Designing a minibinder against a glucose transporter IIA subunit

The binder covers a surface of PTS glucose transporter subunit IIA from Aeromicrobium where nonpolar side chains and histidines lie among acidic residues and exposed loops. The binder is a helical protein of 87 residues, and it meets this surface mainly with its second and third helices. All structures and binding effects described here are computed estimates that have not been tested by experiment.

Target sequence: MNTPAPVELHAPCEGRVVPLREVADPVFSVGTLGPGFAVVPTNGVVVAPVAGTITHVMPSRHGIILAAADGLTLLIHCGIDTVELEGRGLEALVEQGQSVDIGTPLVLMDLQVVADAGYRADVIVVASEIGAFTNLEVVATGPVDAGQSVAVVRP

Starting binder sequence: MSRRERRREEGRETIILLIRILRRLIRIVRRSRRIPEERKRRLIRRWRTLIDFLEARIAIGLFSEELVRRIQSFVGRQVELVRRLTQ

Predicted starting complex, target first:
């Protein structure tokens, strides 16, 4: 049986990495949608944390589902409660079926619009399906540039 | 129907049921006069986030049994929370 190689997950935006348990929404913070991390962004450019295929773009553009290698599936969720913006301040740069690489822009968030509405802009990355892997380990804390390694998904 | 196909259909049916439960919870909370308005808004936003995820997963297809069980557990706790808040 072939064991998959470890997969690095990269920061989806420039900002500060925080543990998932500190995210202000229990849907995410208690692990309901899988293990992961968040980045409190310093700018609104959200990029792919891993190479793969976009399988879904949510209608309000607050969430992207990305299928990576070996059954690993990620949800990239832009902000907390941002479903309530109904797309205001969120522009999708990709579409269903598109192949992406690490660093491919996915969403532009207008951080001022998010803040003016009273919501947090945390960009959340969770492995909603862990696939052939067993563990996700967050290896970075604090300040991060978009595209820096933040976590490792291991067999 | 194969075993794999049967499990997929059961997973889909469970997710559809969970969405219905969440929508019912939204209706109950909106109508309650016992829940503070800010708490109502936070609960409704929480459940809309989860509904959007579940609808996306239905559109894509298969769910792992582990994902479904975690979401069932979370929704069950929301049902209990609403029962306590309204009774």

Each variant carries one mutation in the binder and is compared with the reference, meaning the best design up to that point. The starting binder is the first reference.

1. What does F74L, in the binder's third helix, do? Predicted affinity decreases sharply. The phenylalanine lies against target P26, V27, V30 and T32, whereas leucine reaches only T32. Binder I71 also loses touch with target L33, and a new hydrogen bond from binder R57 to target S128 evidently does not compensate. Leucine is nonpolar too, so the likely problem is size and shape: a broad ring can span this shallow, greasy patch in a way that a shorter, branched side chain cannot. The reference keeps F74.

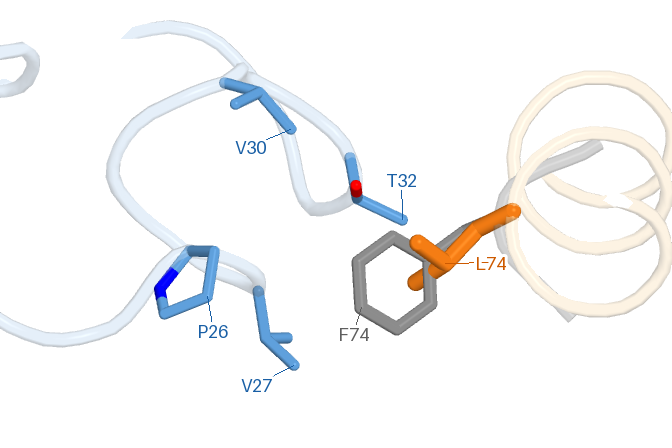
F74L is shown with target P26, V27, V30 and T32, with the old side chain in gray, the new one in orange and the target's residues in blue. In every panel, a dashed line is a polar contact in that particular model; only those that persist from model to model count as bonds in the text.

2. How does R70P, a turn earlier in the same helix, fare? The mutation is predicted to be deleterious. The arginine hydrogen bonds to the backbone of target G31 and T32, while proline has no donor to offer and only grazes T32. Nearby, binder L67 comes against target E129, and binder S64 loses its backbone hydrogen bond to that residue. Proline also tends to strain helices, so the cost could come from lost bonds, a disturbed backbone or both. R70 stays.

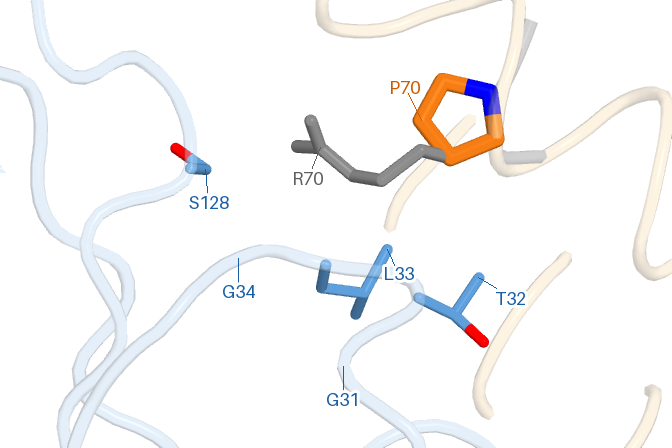
R70P is shown beside target G31, T32, L33, G34 and S128.

3. What happens with R45A in the second helix? The predicted effect is positive. The arginine rests against target D81, E84 and Y119 and forms a salt bridge with D81. Alanine still touches D81 and E84 but gives up the bridge and Y119. Its neighbors, however, gain: binder R42 now pairs with D81 and hydrogen bonds to the backbone of target A24, and binder R48 settles against target V83. A plausible reading is that a long, charged side chain at 45 crowds the arginines around it, and that a small one lets them find better positions. This variant becomes the reference.

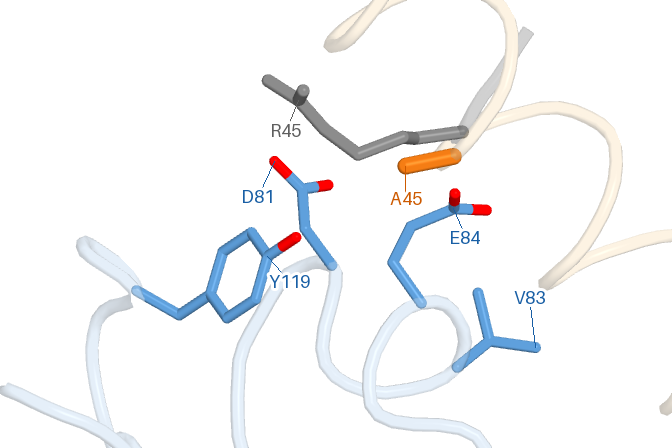
R45A is shown with target D81, V83, E84 and Y119.

4. How does the binder respond to S64P, in the loop between its second and third helices? The change is predicted to be neutral. Serine makes side-chain and backbone hydrogen bonds with target E129. Proline replaces these with simple contact against the same residue, and binder L67 gains contact with target L33. Loops often accommodate proline more easily than helices do, and the new contacts may offset the lost bonds. With no gain to carry forward, the reference retains S64.

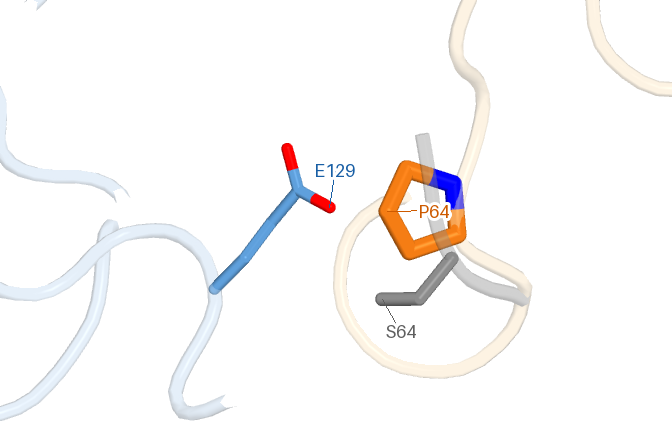
S64P is shown next to target E129.

5. What is the effect of R57F, toward the end of the second helix? Predicted affinity increases. The arginine forms a salt bridge with target E129, whereas phenylalanine nestles against target L33, I65 and L75. The surrounding contacts shift as well. Binder F53 gains target F28 and H77 while leaving S128, binder D52 lies closer against target M58 and less against H62, and binder I60 loses target H56. Covering a cluster of nonpolar side chains with a ring is probably worth more here than an ion pair that competes with water. The reference now carries both R45A and R57F.

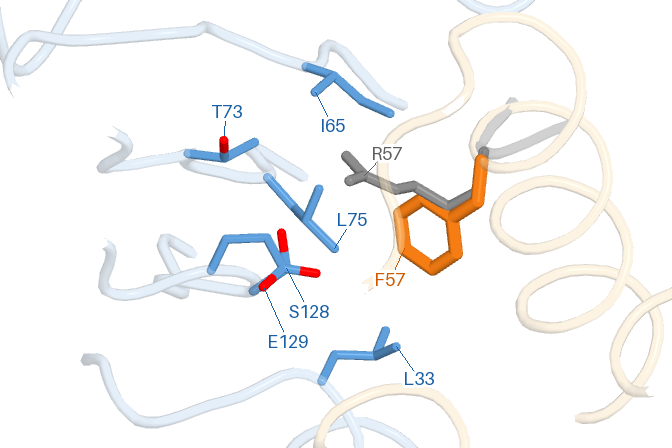
R57F is shown among target L33, I65, T73, L75, S128 and E129.

6. What comes of F53V, in the middle of the second helix? It is predicted to be tolerated. Phenylalanine touches target F28, L33, M58, L75 and H77, and valine keeps L33, M58 and L75 while falling short of the two rings. Binder F57 shifts from target L75 toward S128, binder D52 shifts from target M58 toward H62, and binder R42 loses its bond to target A24. The retained nonpolar contacts may be what matters most at 53, although the contacts do not fully explain why so much smaller a side chain does as well. F53 remains in the reference.

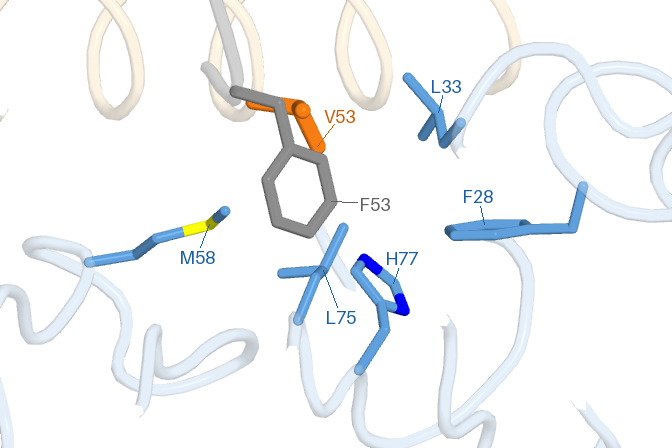
F53V is shown with target F28, L33, M58, L75 and H77.

7. Does R42K, earlier in the second helix, alter binding? Predicted affinity is essentially unchanged. Lysine preserves the salt bridge with target D81 but does not reproduce the arginine's hydrogen bond to the backbone of target A24. Binder L62 also loses contact with target E129. The A24 bond therefore appears dispensable, at least while D81 has a partner. The reference keeps R42.

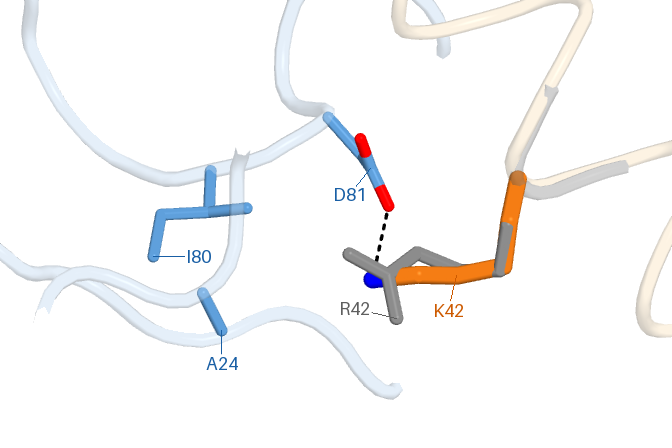
R42K is shown near target A24, I80 and D81.

8. What does S64P do now that the reference includes R57F? Again the predicted effect is neutral. Proline rests against target E129 in place of serine's hydrogen bonds, and this time binder L62 loses contact with target T73. The same outcome in both backgrounds suggests that these bonds to E129 contribute little that proline cannot replace. The mutation is not carried forward.

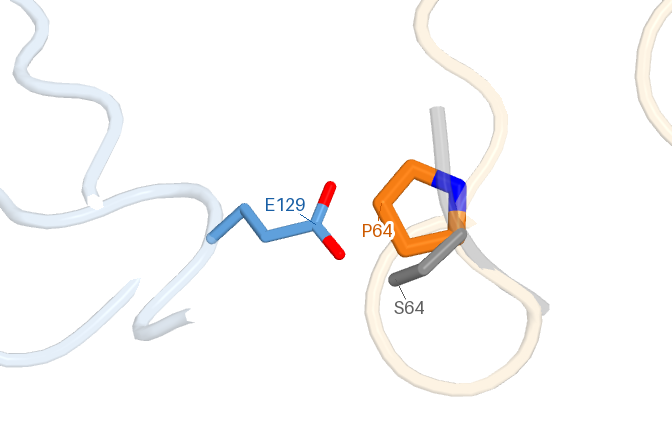
S64P, made in the design carrying R45A and R57F, is shown with target E129.

9. How does R77N, in the binder's third helix, compare? There is no clear predicted gain or loss. The arginine only brushes target V30, and the shorter asparagine makes no lasting contact with the target. This position lies at the fringe of the interface, which probably explains why its length and charge matter so little. The reference is unchanged.

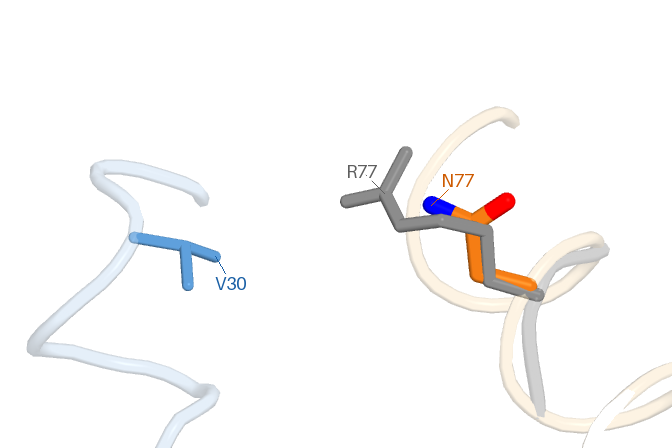
Binder mutation R77N is shown with target V30.

10. What about L17R, in the first helix? This mutation is predicted to be neutral. Neither leucine nor arginine makes a steady contact with the target, so even a switch from nonpolar to charged has no evident route to affect the interface. The result says little about the stability of the binder itself, which such a switch could change. L17 is kept.

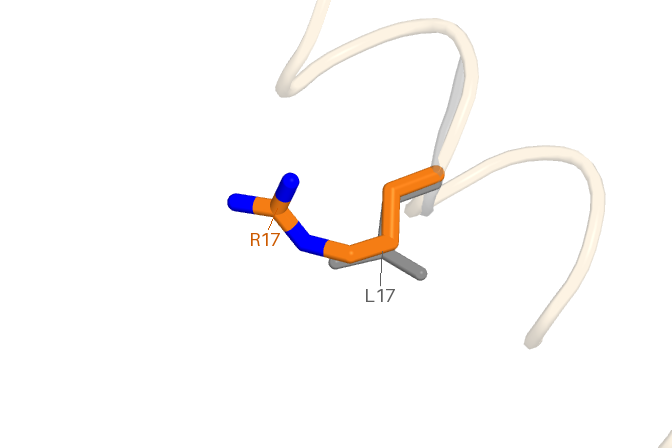
L17R is shown in the binder, with no target residue close enough to be drawn.

11. What follows from A45R, which restores the starting residue at that position? It is predicted to be damaging. The arginine regains its salt bridge with target D81 and its contact with Y119, and binder A56 picks up target M58. But binder R42 loses both D81 and the backbone of target A24, and binder R48 loses a salt bridge with target E86. This mirrors the third variant, now with F57 present, and supports the inference that arginine at 45 gains its contacts at its neighbors' expense. The reference keeps A45.

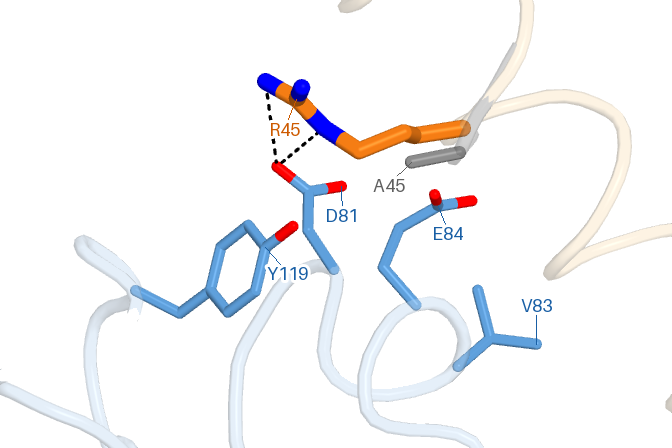
A45R is shown with target D81, V83, E84 and Y119.

12. What does F53W do in the second helix? Predicted affinity stays about the same. Tryptophan holds on to target L33, M58, L75 and H77, extends to target G63, I64, I65 and I76, and adds a hydrogen bond to H77. It loses target F28, however, and binder T49 is parted from both F28 and H77. Binder D52 moves against target H62, while binder L62 leaves target T73. The larger ring seems to redistribute contact without improving the fit. Valine, phenylalanine and tryptophan all reach target L33, M58 and L75, which may be why they fare alike. F53 stays.

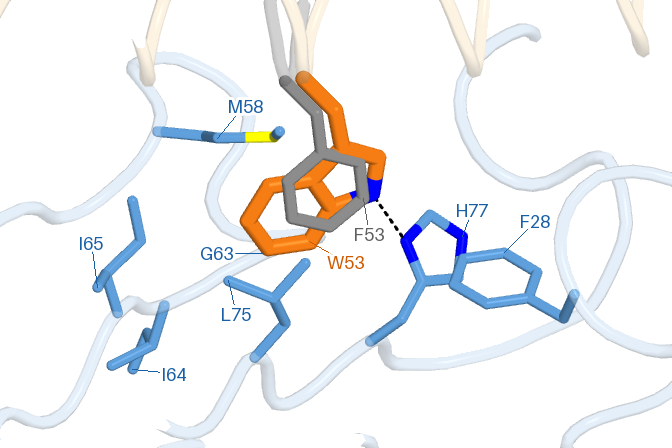
F53W is shown among target F28, M58, G63, I64, I65, L75 and H77.

13. How does R42H fare in the same helix? It is predicted to be tolerated. Histidine hydrogen bonds to target D81, replacing the arginine's salt bridge there, and does not bond to the backbone of target A24. Binder F53 also gains contact with target I65. Taken with the lysine variant, this suggests that a polar partner for D81 is enough and that a full positive charge is not required. The reference stays with R42.

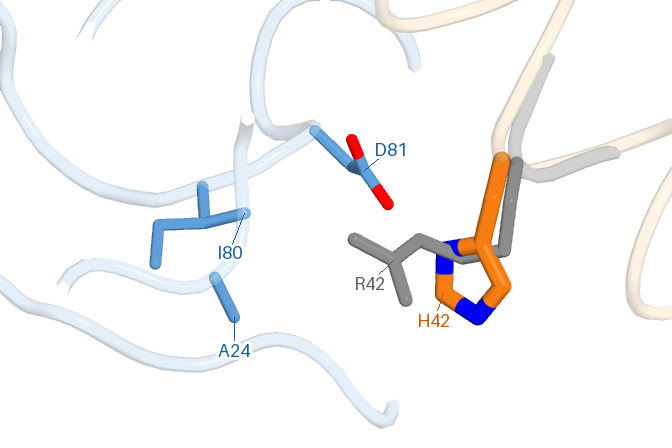
R42H is shown near target A24, I80 and D81.

14. What is the result of L62I, in the loop after the second helix? The predicted effect is neutral. Leucine lies against target T73 and E129, while isoleucine, which branches closer to the backbone, keeps only a glancing contact with E129. These peripheral contacts with polar residues probably add little, and they also come and go in other neutral variants. L62 is retained.

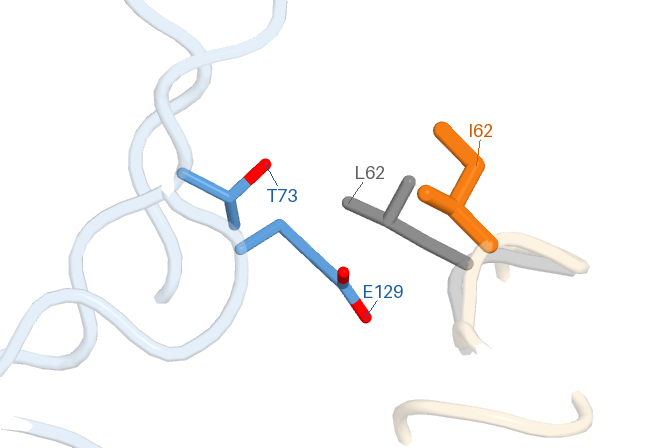
Binder mutation L62I is shown with target T73 and E129.

15. Does I44R, in the second helix, change the picture? Predicted affinity neither rises nor falls appreciably. Isoleucine is only marginally in contact with target E84, and arginine forms a salt bridge with it. Binder F53 again picks up target I65. In the reference, E84 already pairs with binder R48, so a further exposed ion pair may do little more than repay the cost of displacing water. The mutation is not adopted.

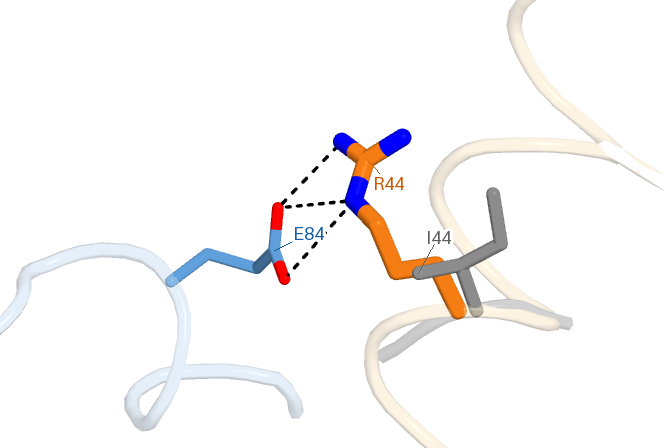
I44R is shown beside target E84.

The best design overall is the starting binder with R45A and R57F. Its modeled interface is confident, and it shows a large predicted gain over the start.

Final binder sequence: MSRRERRREEGRETIILLIRILRRLIRIVRRSRRIPEERKRRLIARWRTLIDFLEAFIAIGLFSEELVRRIQSFVGRQVELVRRLTQ

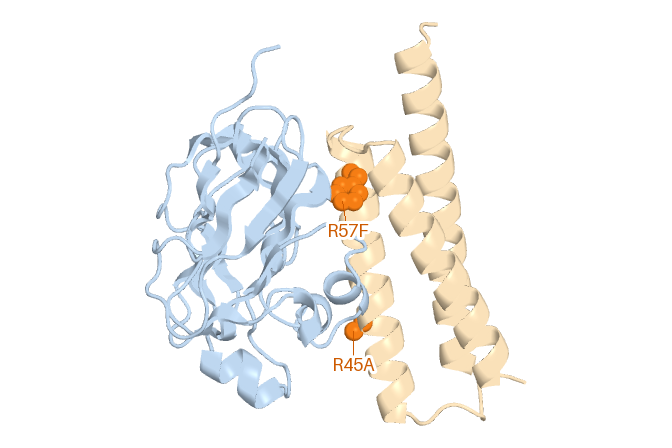
The whole final complex is shown with the target in pale blue, the binder in pale orange and the side chains that differ from the start as orange spheres.

What, then, does this target want from a binder? The predictions favor nonpolar coverage of two neighboring patches: phenylalanine at binder position 74 over target P26, V27, V30 and T32, and phenylalanine at 57 against target L33, I65 and L75. Binder position 53 joins this core but accepts nonpolar side chains from valine to tryptophan. Binder R46, T49, L50, D52, A56, I60, L67 and I71 complete the modeled interface, though none is tested by mutation.

Around that core, the predictions favor arginine over proline at binder position 70, where it bonds to the target's G31 and T32 backbone. At the acidic edge they favor a small residue at 45, leaving room for a hydrogen-bond donor at 42 to meet target D81 and for binder R48 to meet target E84 and E86. Binder positions 17, 44, 62, 64 and 77 are indifferent to the mutations tried. The choices to avoid are shrinking F74 to leucine, putting proline at 70, and placing arginine at 45 or 57, where a salt bridge looks attractive but the alternatives are predicted to bind better.